# Antibody variants against the KhpB R3H domain

A tyrosine on the target's first helix lay where the heavy chain (HC) and light chain (LC) of the starting antibody Fv converged, amid aliphatic and charged side chains. The target was the R3H domain of the RNA-binding protein KhpB from Streptococcus pneumoniae serotype 2. All structures and binding effects described here were computed, not measured.

Target sequence: EHRAEVLQTYAQKLATRVLEEGRSHKTDPMSNSERKIIHRIISRMDGVTSYSEGDEPNRYVVVDTE

Starting Fv: VH: QVQLVQSGAEVKKPGASVKVSCKASGYLFPDDTINWMRQAPGQGLEWMGWIKLEDGATTYADKFQGRVTFTLDTSISTAYMELSRLRSDDTAVYYCARAISVLGISIVTKWGQGTLVTVSS VL: DVVMTQSPLSLPVTLGQPASISCRSSQSLLSSYELNSLHWYLQKPGQSPQLLIYLASIRDWGVPDRFSGSGSGTDFTLKISRVEAEDVGVYYCMQALGSPGTFGQGTKLEIK

Predicted complex (target, then binder):
Amino acid sequence: EHRAEVLQTYAQKLATRVLEEGRSHKTDPMSNSERKIIHRIISRMDGVTSYSEGDEPNRYVVVDTE
Amino acid sequence: QVQLVQSGAEVKKPGASVKVSCKASGYLFPDDTINWMRQAPGQGLEWMGWIKLEDGATTYADKFQGRVTFTLDTSISTAYMELSRLRSDDTAVYYCARAISVLGISIVTKWGQGTLVTVSS
Amino acid sequence: DVVMTQSPLSLPVTLGQPASISCRSSQSLLSSYELNSLHWYLQKPGQSPQLLIYLASIRDWGVPDRFSGSGSGTDFTLKISRVEAEDVGVYYCMQALGSPGTFGQGTKLEIK
């Protein structure tokens, strides 16, 4: 599904940047459903972890080195 | 799979209105929009605006503001575009199209077959 | 409005040869999520447009791998590595980062 492909592409970019730069990165705010999908994608990747931060509607994802 | 089926061709006189229907089938998400585009004979695509499935919120391109209205009838999964005060340069094929919204990005993924509207005196 | 400029507008190509279409936007299409909101469509003769490439570089399902998209920010390219007869039609780039969404003028690809 197109939505899943977009979120996969974005999560991959985030993970790559975190691993290359060795520091955490914060996303812009996004919906709860989008955050859940990104967390699931990141959880399958080596070397990175993720968590949500902030309150709705400004809640976002932080991706960090593991 | 999403499919969009539009109403048939229309012939109108200047000053009249036209209402084009767009029946959707398949799975659609609340964040999806139905976009409307048109294409005059031999010309490129022109975006007219969209309507959001969740709440019926509309956005109209400035060129059409005041002349176009988008509506939804969710009971029959149908979107409508009504264009009023028609003139000869409104002659075009009108398309509805489904767009998804993700990470603030809109992606038009499926188009209806188009509806020819001819405005002639 | 974001202005999308395509070149060339007419593209005659010999079967089996490569083709390249340029699309330039008046503003960066790179979103705050660092994804390019630029999509490519093909309108074959007598048909409605169909999605080819989204987010500048992702092929839609069923699109042959001879189609590829590249670019970022304001400059984007669609390439066809070896043109086939079924590739004839008008190609449009579209931005949907801003409101309103806007299309390039179209590039008519023909076999010469």

Numbering is sequential along each chain, and antibody residues carry HC or LC. Each round modified the best design so far, the incumbent, and was compared with it.

## Round 1

Phenylalanine in place of HC Val102, methionine in place of HC Leu103 and tyrosine in place of LC Ile58 were predicted to impair binding severely. The two CDR-H3 residues had covered target Arg3, Val6, Leu7, Tyr10 and Met30, while LC Ile58 lay against Glu5 and Thr9. The replacements may have fitted poorly, but no reliable complex emerged to confirm this.

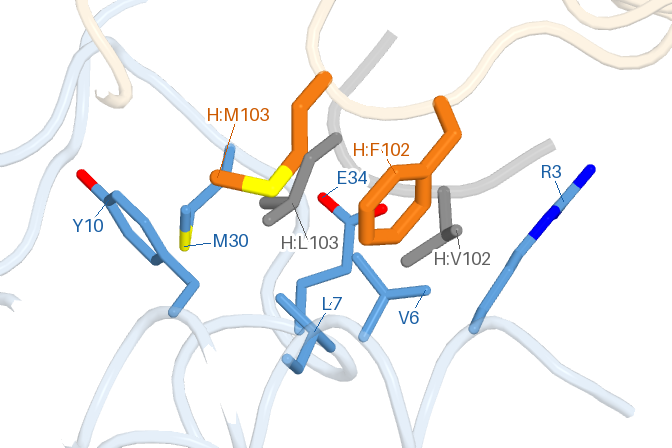
Phenylalanine and methionine in place of HC Val102 and Leu103, near target Val6, Leu7, Tyr10 and Met30, with old side chains gray, new ones orange and target residues blue. Here and below, any dashes link polar atoms that lie close in one sampled model; the text goes by what most predictions agree on, which may be fewer bonds.

## Round 2

With glutamate in place of HC Val102, tryptophan in place of both HC Ile107 and LC Tyr33, and glutamine in place of LC Glu34, the modelled interface deteriorated sharply. The mutations put a charge where valine had met target Val6 and Leu7, enlarged the residues beside Val6 and Tyr10, and neutralized the salt-bridge partner of Arg17. Any could have contributed, and the variant could not be placed with confidence.

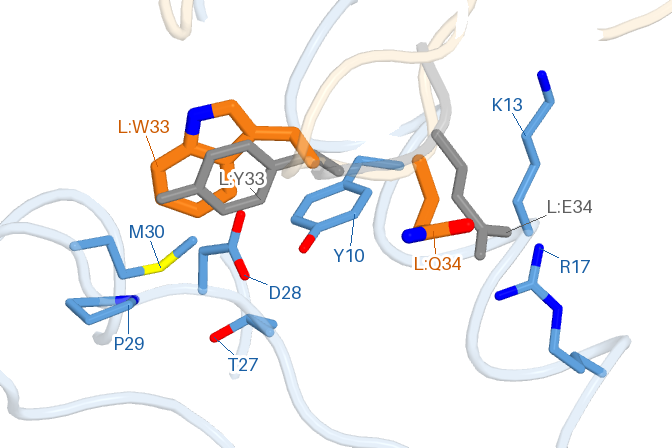
Tryptophan and glutamine in place of LC Tyr33 and Glu34, near target Tyr10, Arg17 and Asp28.

## Round 3

Valine in place of HC Ile100, aspartate in place of HC Thr109 and phenylalanine in place of LC Tyr33 improved the modelled interface and were carried forward. The aspartate added a hydrogen bond to target His2, although valine loosened the packing on His2 and Arg3. Phenylalanine, lacking a hydroxyl, lost the bond to the target's Pro29 backbone but kept Tyr10 and Asp28 and gained nonpolar contact with Met30.

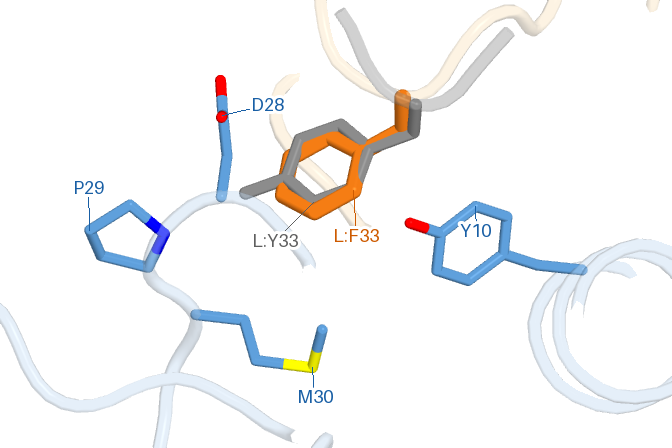
Phenylalanine in place of LC Tyr33, beside target Tyr10, Asp28, Pro29 and Met30.

## Round 4

Asparagine in place of HC Ser101 and arginine in place of HC Gly104 were predicted to improve binding, and both were kept. Asparagine preserved a backbone hydrogen bond with target Arg3. Where glycine had made no lasting contact, arginine reached the target's loop, pairing with Asp28 and hydrogen bonding to the Pro29 backbone. This plausibly helped, though neither mutation was tested alone.

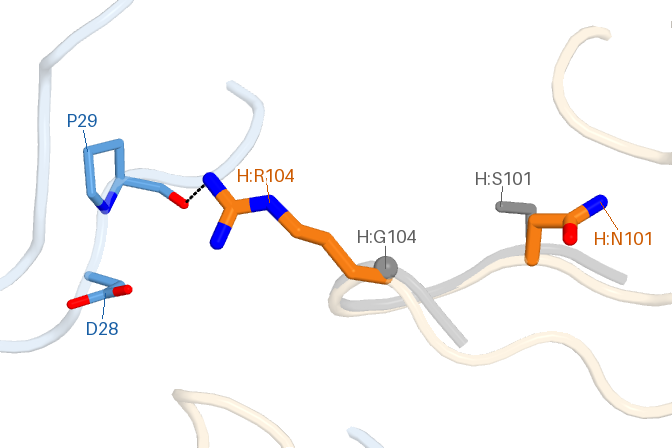
Asparagine and arginine in place of HC Ser101 and Gly104, with target Asp28 and Pro29.

## Round 5

This round put isoleucine in place of HC Val102, glycine in place of HC Arg104, threonine in place of HC Asp109 and aspartate in place of LC Ser99. The modelled interface deteriorated. Isoleucine retained valine's contacts, and LC 99 stayed off the target. The likelier cause was the loss of polar bonds to target Asp28, Pro29 and His2 through the two reversions.

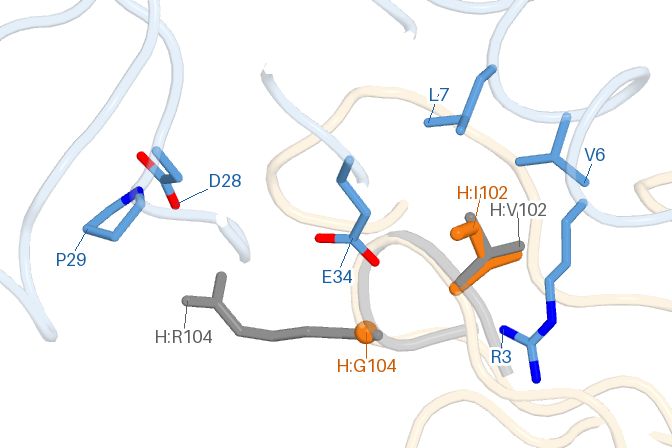
Isoleucine and glycine in place of HC Val102 and Arg104, near target Val6, Leu7, Asp28 and Pro29.

## Round 6

Serine in place of HC Lys52, leucine in place of HC Ile105, phenylalanine in place of LC Leu35 and methionine in place of LC Ile58 slightly improved the modelled interface, giving a new incumbent. LC Leu35 had only grazed target Val6, Thr9 and Tyr10, whereas the larger ring settled against them, a possible source of the gain. Methionine exchanged target Thr9 for Glu5, HC Leu105 brushed Val6, and HC 52 remained out of contact. Some packing on target His2, Glu5 and Glu34 was lost elsewhere.

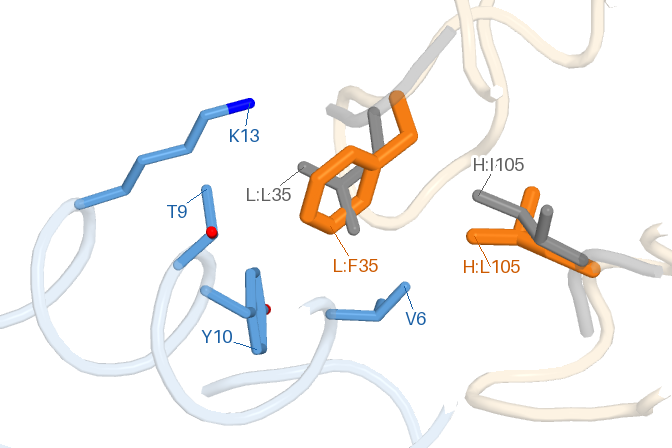
Phenylalanine in place of LC Leu35 and leucine in place of HC Ile105, near target Val6, Thr9 and Tyr10.

## Round 7

Serine in place of both HC Phe29 and LC Ala96, isoleucine in place of HC Val100 and threonine in place of HC Asp109 left predicted binding about the same, so the incumbent stood. Target Arg3 lost the phenyl ring and its salt bridge with HC Asp31, and His2 lost a hydrogen bond. Isoleucine's packing on both, with new bonds elsewhere to target Glu1 and Glu5, may have compensated. LC 96 made no lasting contact.

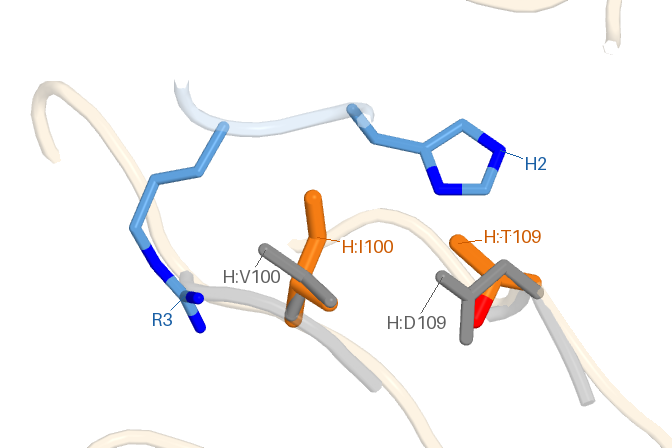
Isoleucine and threonine in place of HC Val100 and Asp109, beside target His2 and Arg3.

## Round 8

With tyrosine in place of both HC Asp109 and LC Phe35, the modelled interface held level. HC Tyr109 rested against target His2 without aspartate's hydrogen bond. LC Tyr35 bonded to the backbone of target Val6 and Tyr10 but gave up Thr9, so gains and losses perhaps cancelled.

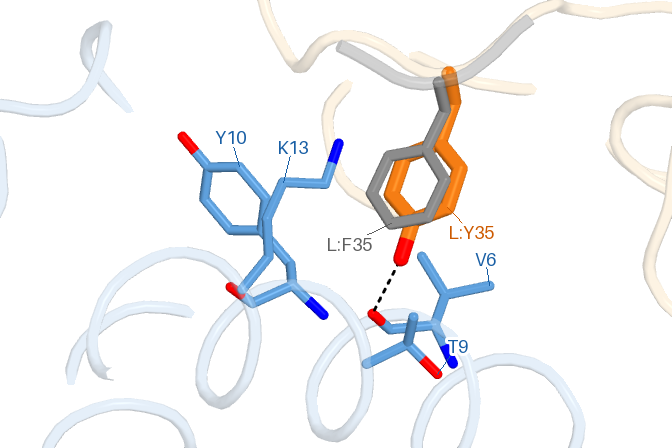
Tyrosine in place of LC Phe35, near target Val6, Thr9 and Tyr10.

## Round 9

Aspartate in place of HC Ser52 and lysine in place of both HC Arg104 and LC Met58 made little difference to predicted binding. LC Lys58 formed a salt bridge with target Glu5 and a hydrogen bond to Thr9, but contacts with Arg3 and Val6 lapsed elsewhere. HC Arg104 only skimmed target Pro29 in this incumbent, as did its replacement, and HC 52 still had no partner.

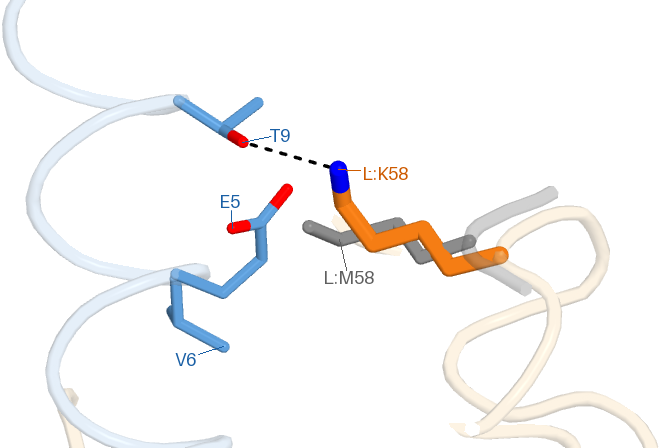
Lysine in place of LC Met58, near target Glu5, Val6 and Thr9.

## Round 10

Isoleucine in place of HC Leu103 accompanied histidine, tyrosine and asparagine in place of LC Phe33, Phe35 and Met58, respectively. The modelled interface deteriorated greatly, leaving no dependable binding orientation. HC Leu103 and LC Phe33 had both covered target Tyr10 and Met30, a patch that earlier branching and a polar ring might suit poorly. The tyrosine, tolerated in round 8, was less suspect.

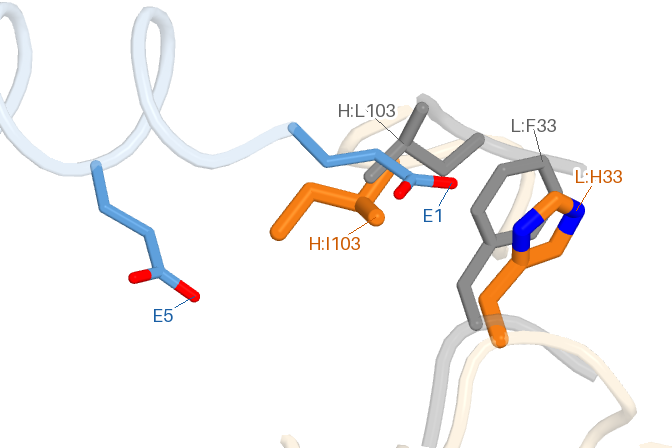
Isoleucine in place of HC Leu103 and histidine in place of LC Phe33, with target Glu1 and Glu5 and the old binder superimposed on the new pose.

## Round 11

Serine in place of both HC Phe29 and LC Ala96, with asparagine in place of LC Met58, left the modelled interface comparable. The shorter side chains at HC 29 and LC 58 released target Arg3 and Glu5, while HC Arg104 regained its salt bridge with Asp28. Asparagine's tolerance here pointed further toward HC 103 or LC 33 as the cause in round 10.

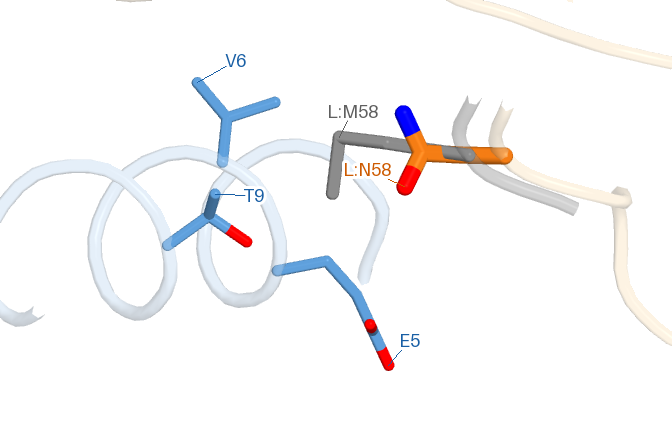
Asparagine in place of LC Met58, near target Glu5, Val6 and Thr9.

## Round 12

With serine in place of HC Phe29 and isoleucine in place of LC Met58, predicted binding scarcely moved. Packing on target Arg3 and Glu5 faded to glancing contact, and the HC Asp31 salt bridge disappeared, suggesting that these interactions were dispensable.

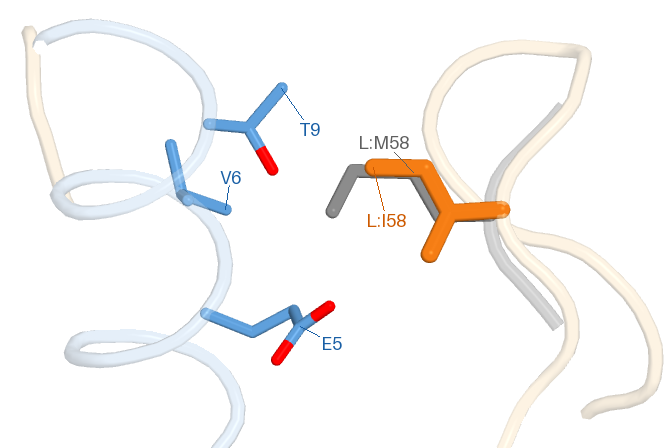
Isoleucine in place of LC Met58, near target Glu5, Val6 and Thr9.

## Round 13

Tryptophan and glutamate in place of HC Asp31 and Val100, with arginine and methionine in place of LC Phe33 and Phe35, were predicted to impair binding greatly. HC Glu100 gained hydrogen bonds at the target's N-terminus, but both it and HC Asp109 lay close to the like-charged Glu1. Tryptophan replaced a salt bridge to target Arg3 with packing. LC Arg33 bonded to target Asp28 and Pro29 but abandoned Met30, while LC Met35 kept the ring's partners. Repulsion and the cost of burying charges may have outweighed the new bonds.

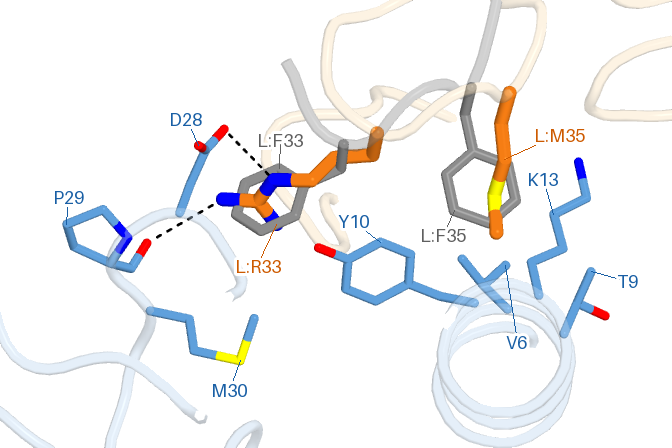
Arginine and methionine in place of LC Phe33 and Phe35, near target Val6, Tyr10, Asp28 and Met30.

## Round 14

Serine in place of HC Phe29 and arginine in place of LC Met58 had no clear effect on predicted binding. Like lysine, arginine bonded to target Glu5 and Thr9 while contacts with Arg3 and Val6 were lost elsewhere, possibly offsetting the gain.

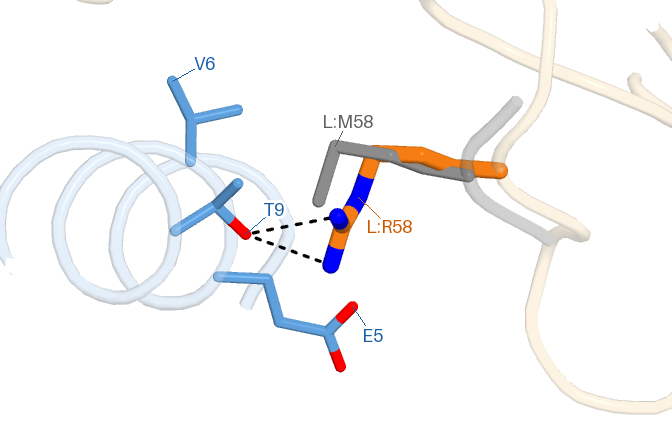
Arginine in place of LC Met58, near target Glu5, Val6 and Thr9.

## What the predictions favored

The round 6 design, carrying the mutations of rounds 3, 4 and 6, was best overall, with a confidently modelled interface and far better predicted binding than the start.

Final Fv: VH: QVQLVQSGAEVKKPGASVKVSCKASGYLFPDDTINWMRQAPGQGLEWMGWISLEDGATTYADKFQGRVTFTLDTSISTAYMELSRLRSDDTAVYYCARAVNVLRLSIVDKWGQGTLVTVSS VL: DVVMTQSPLSLPVTLGQPASISCRSSQSLLSSFEFNSLHWYLQKPGQSPQLLIYLASMRDWGVPDRFSGSGSGTDFTLKISRVEAEDVGVYYCMQALGSPGTFGQGTKLEIK

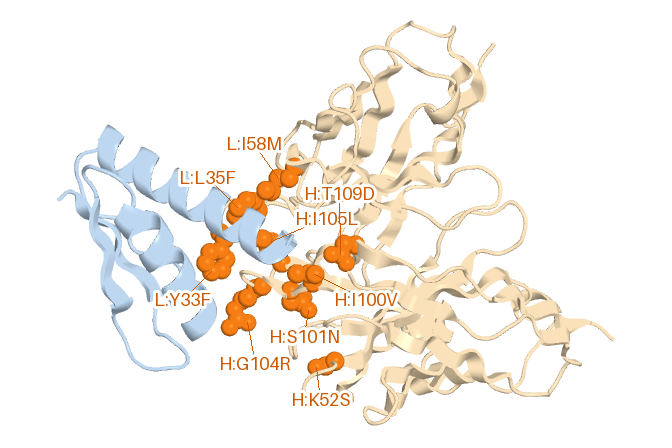
The final complex, with the target pale blue, the binder pale orange and side chains differing from the start as orange spheres.

The predictions favored nonpolar cover over target Val6, Leu7, Tyr10 and Met30, supplied by valine at HC 102, leucine at HC 103, phenylalanine at LC 33 and an aromatic ring at LC 35. Around this core, the best design placed acidic partners: HC Asp31 and Asp32 for target Arg3, HC Asp109 and LC Asp60 for His2, and LC Glu34 for Arg17. A basic residue at HC 104 appeared useful, although its salt bridge with target Asp28 was intermittent.

HC 29, HC 52 and LC 58 tolerated variety, and extra polar bonds did not reliably help. The largest predicted losses came from combined mutations, so they argued only tentatively against bulk or charge at HC 102, replacing HC Leu103, an oversized, strongly polar or charged residue at LC 33, and added negative charge beside target Glu1.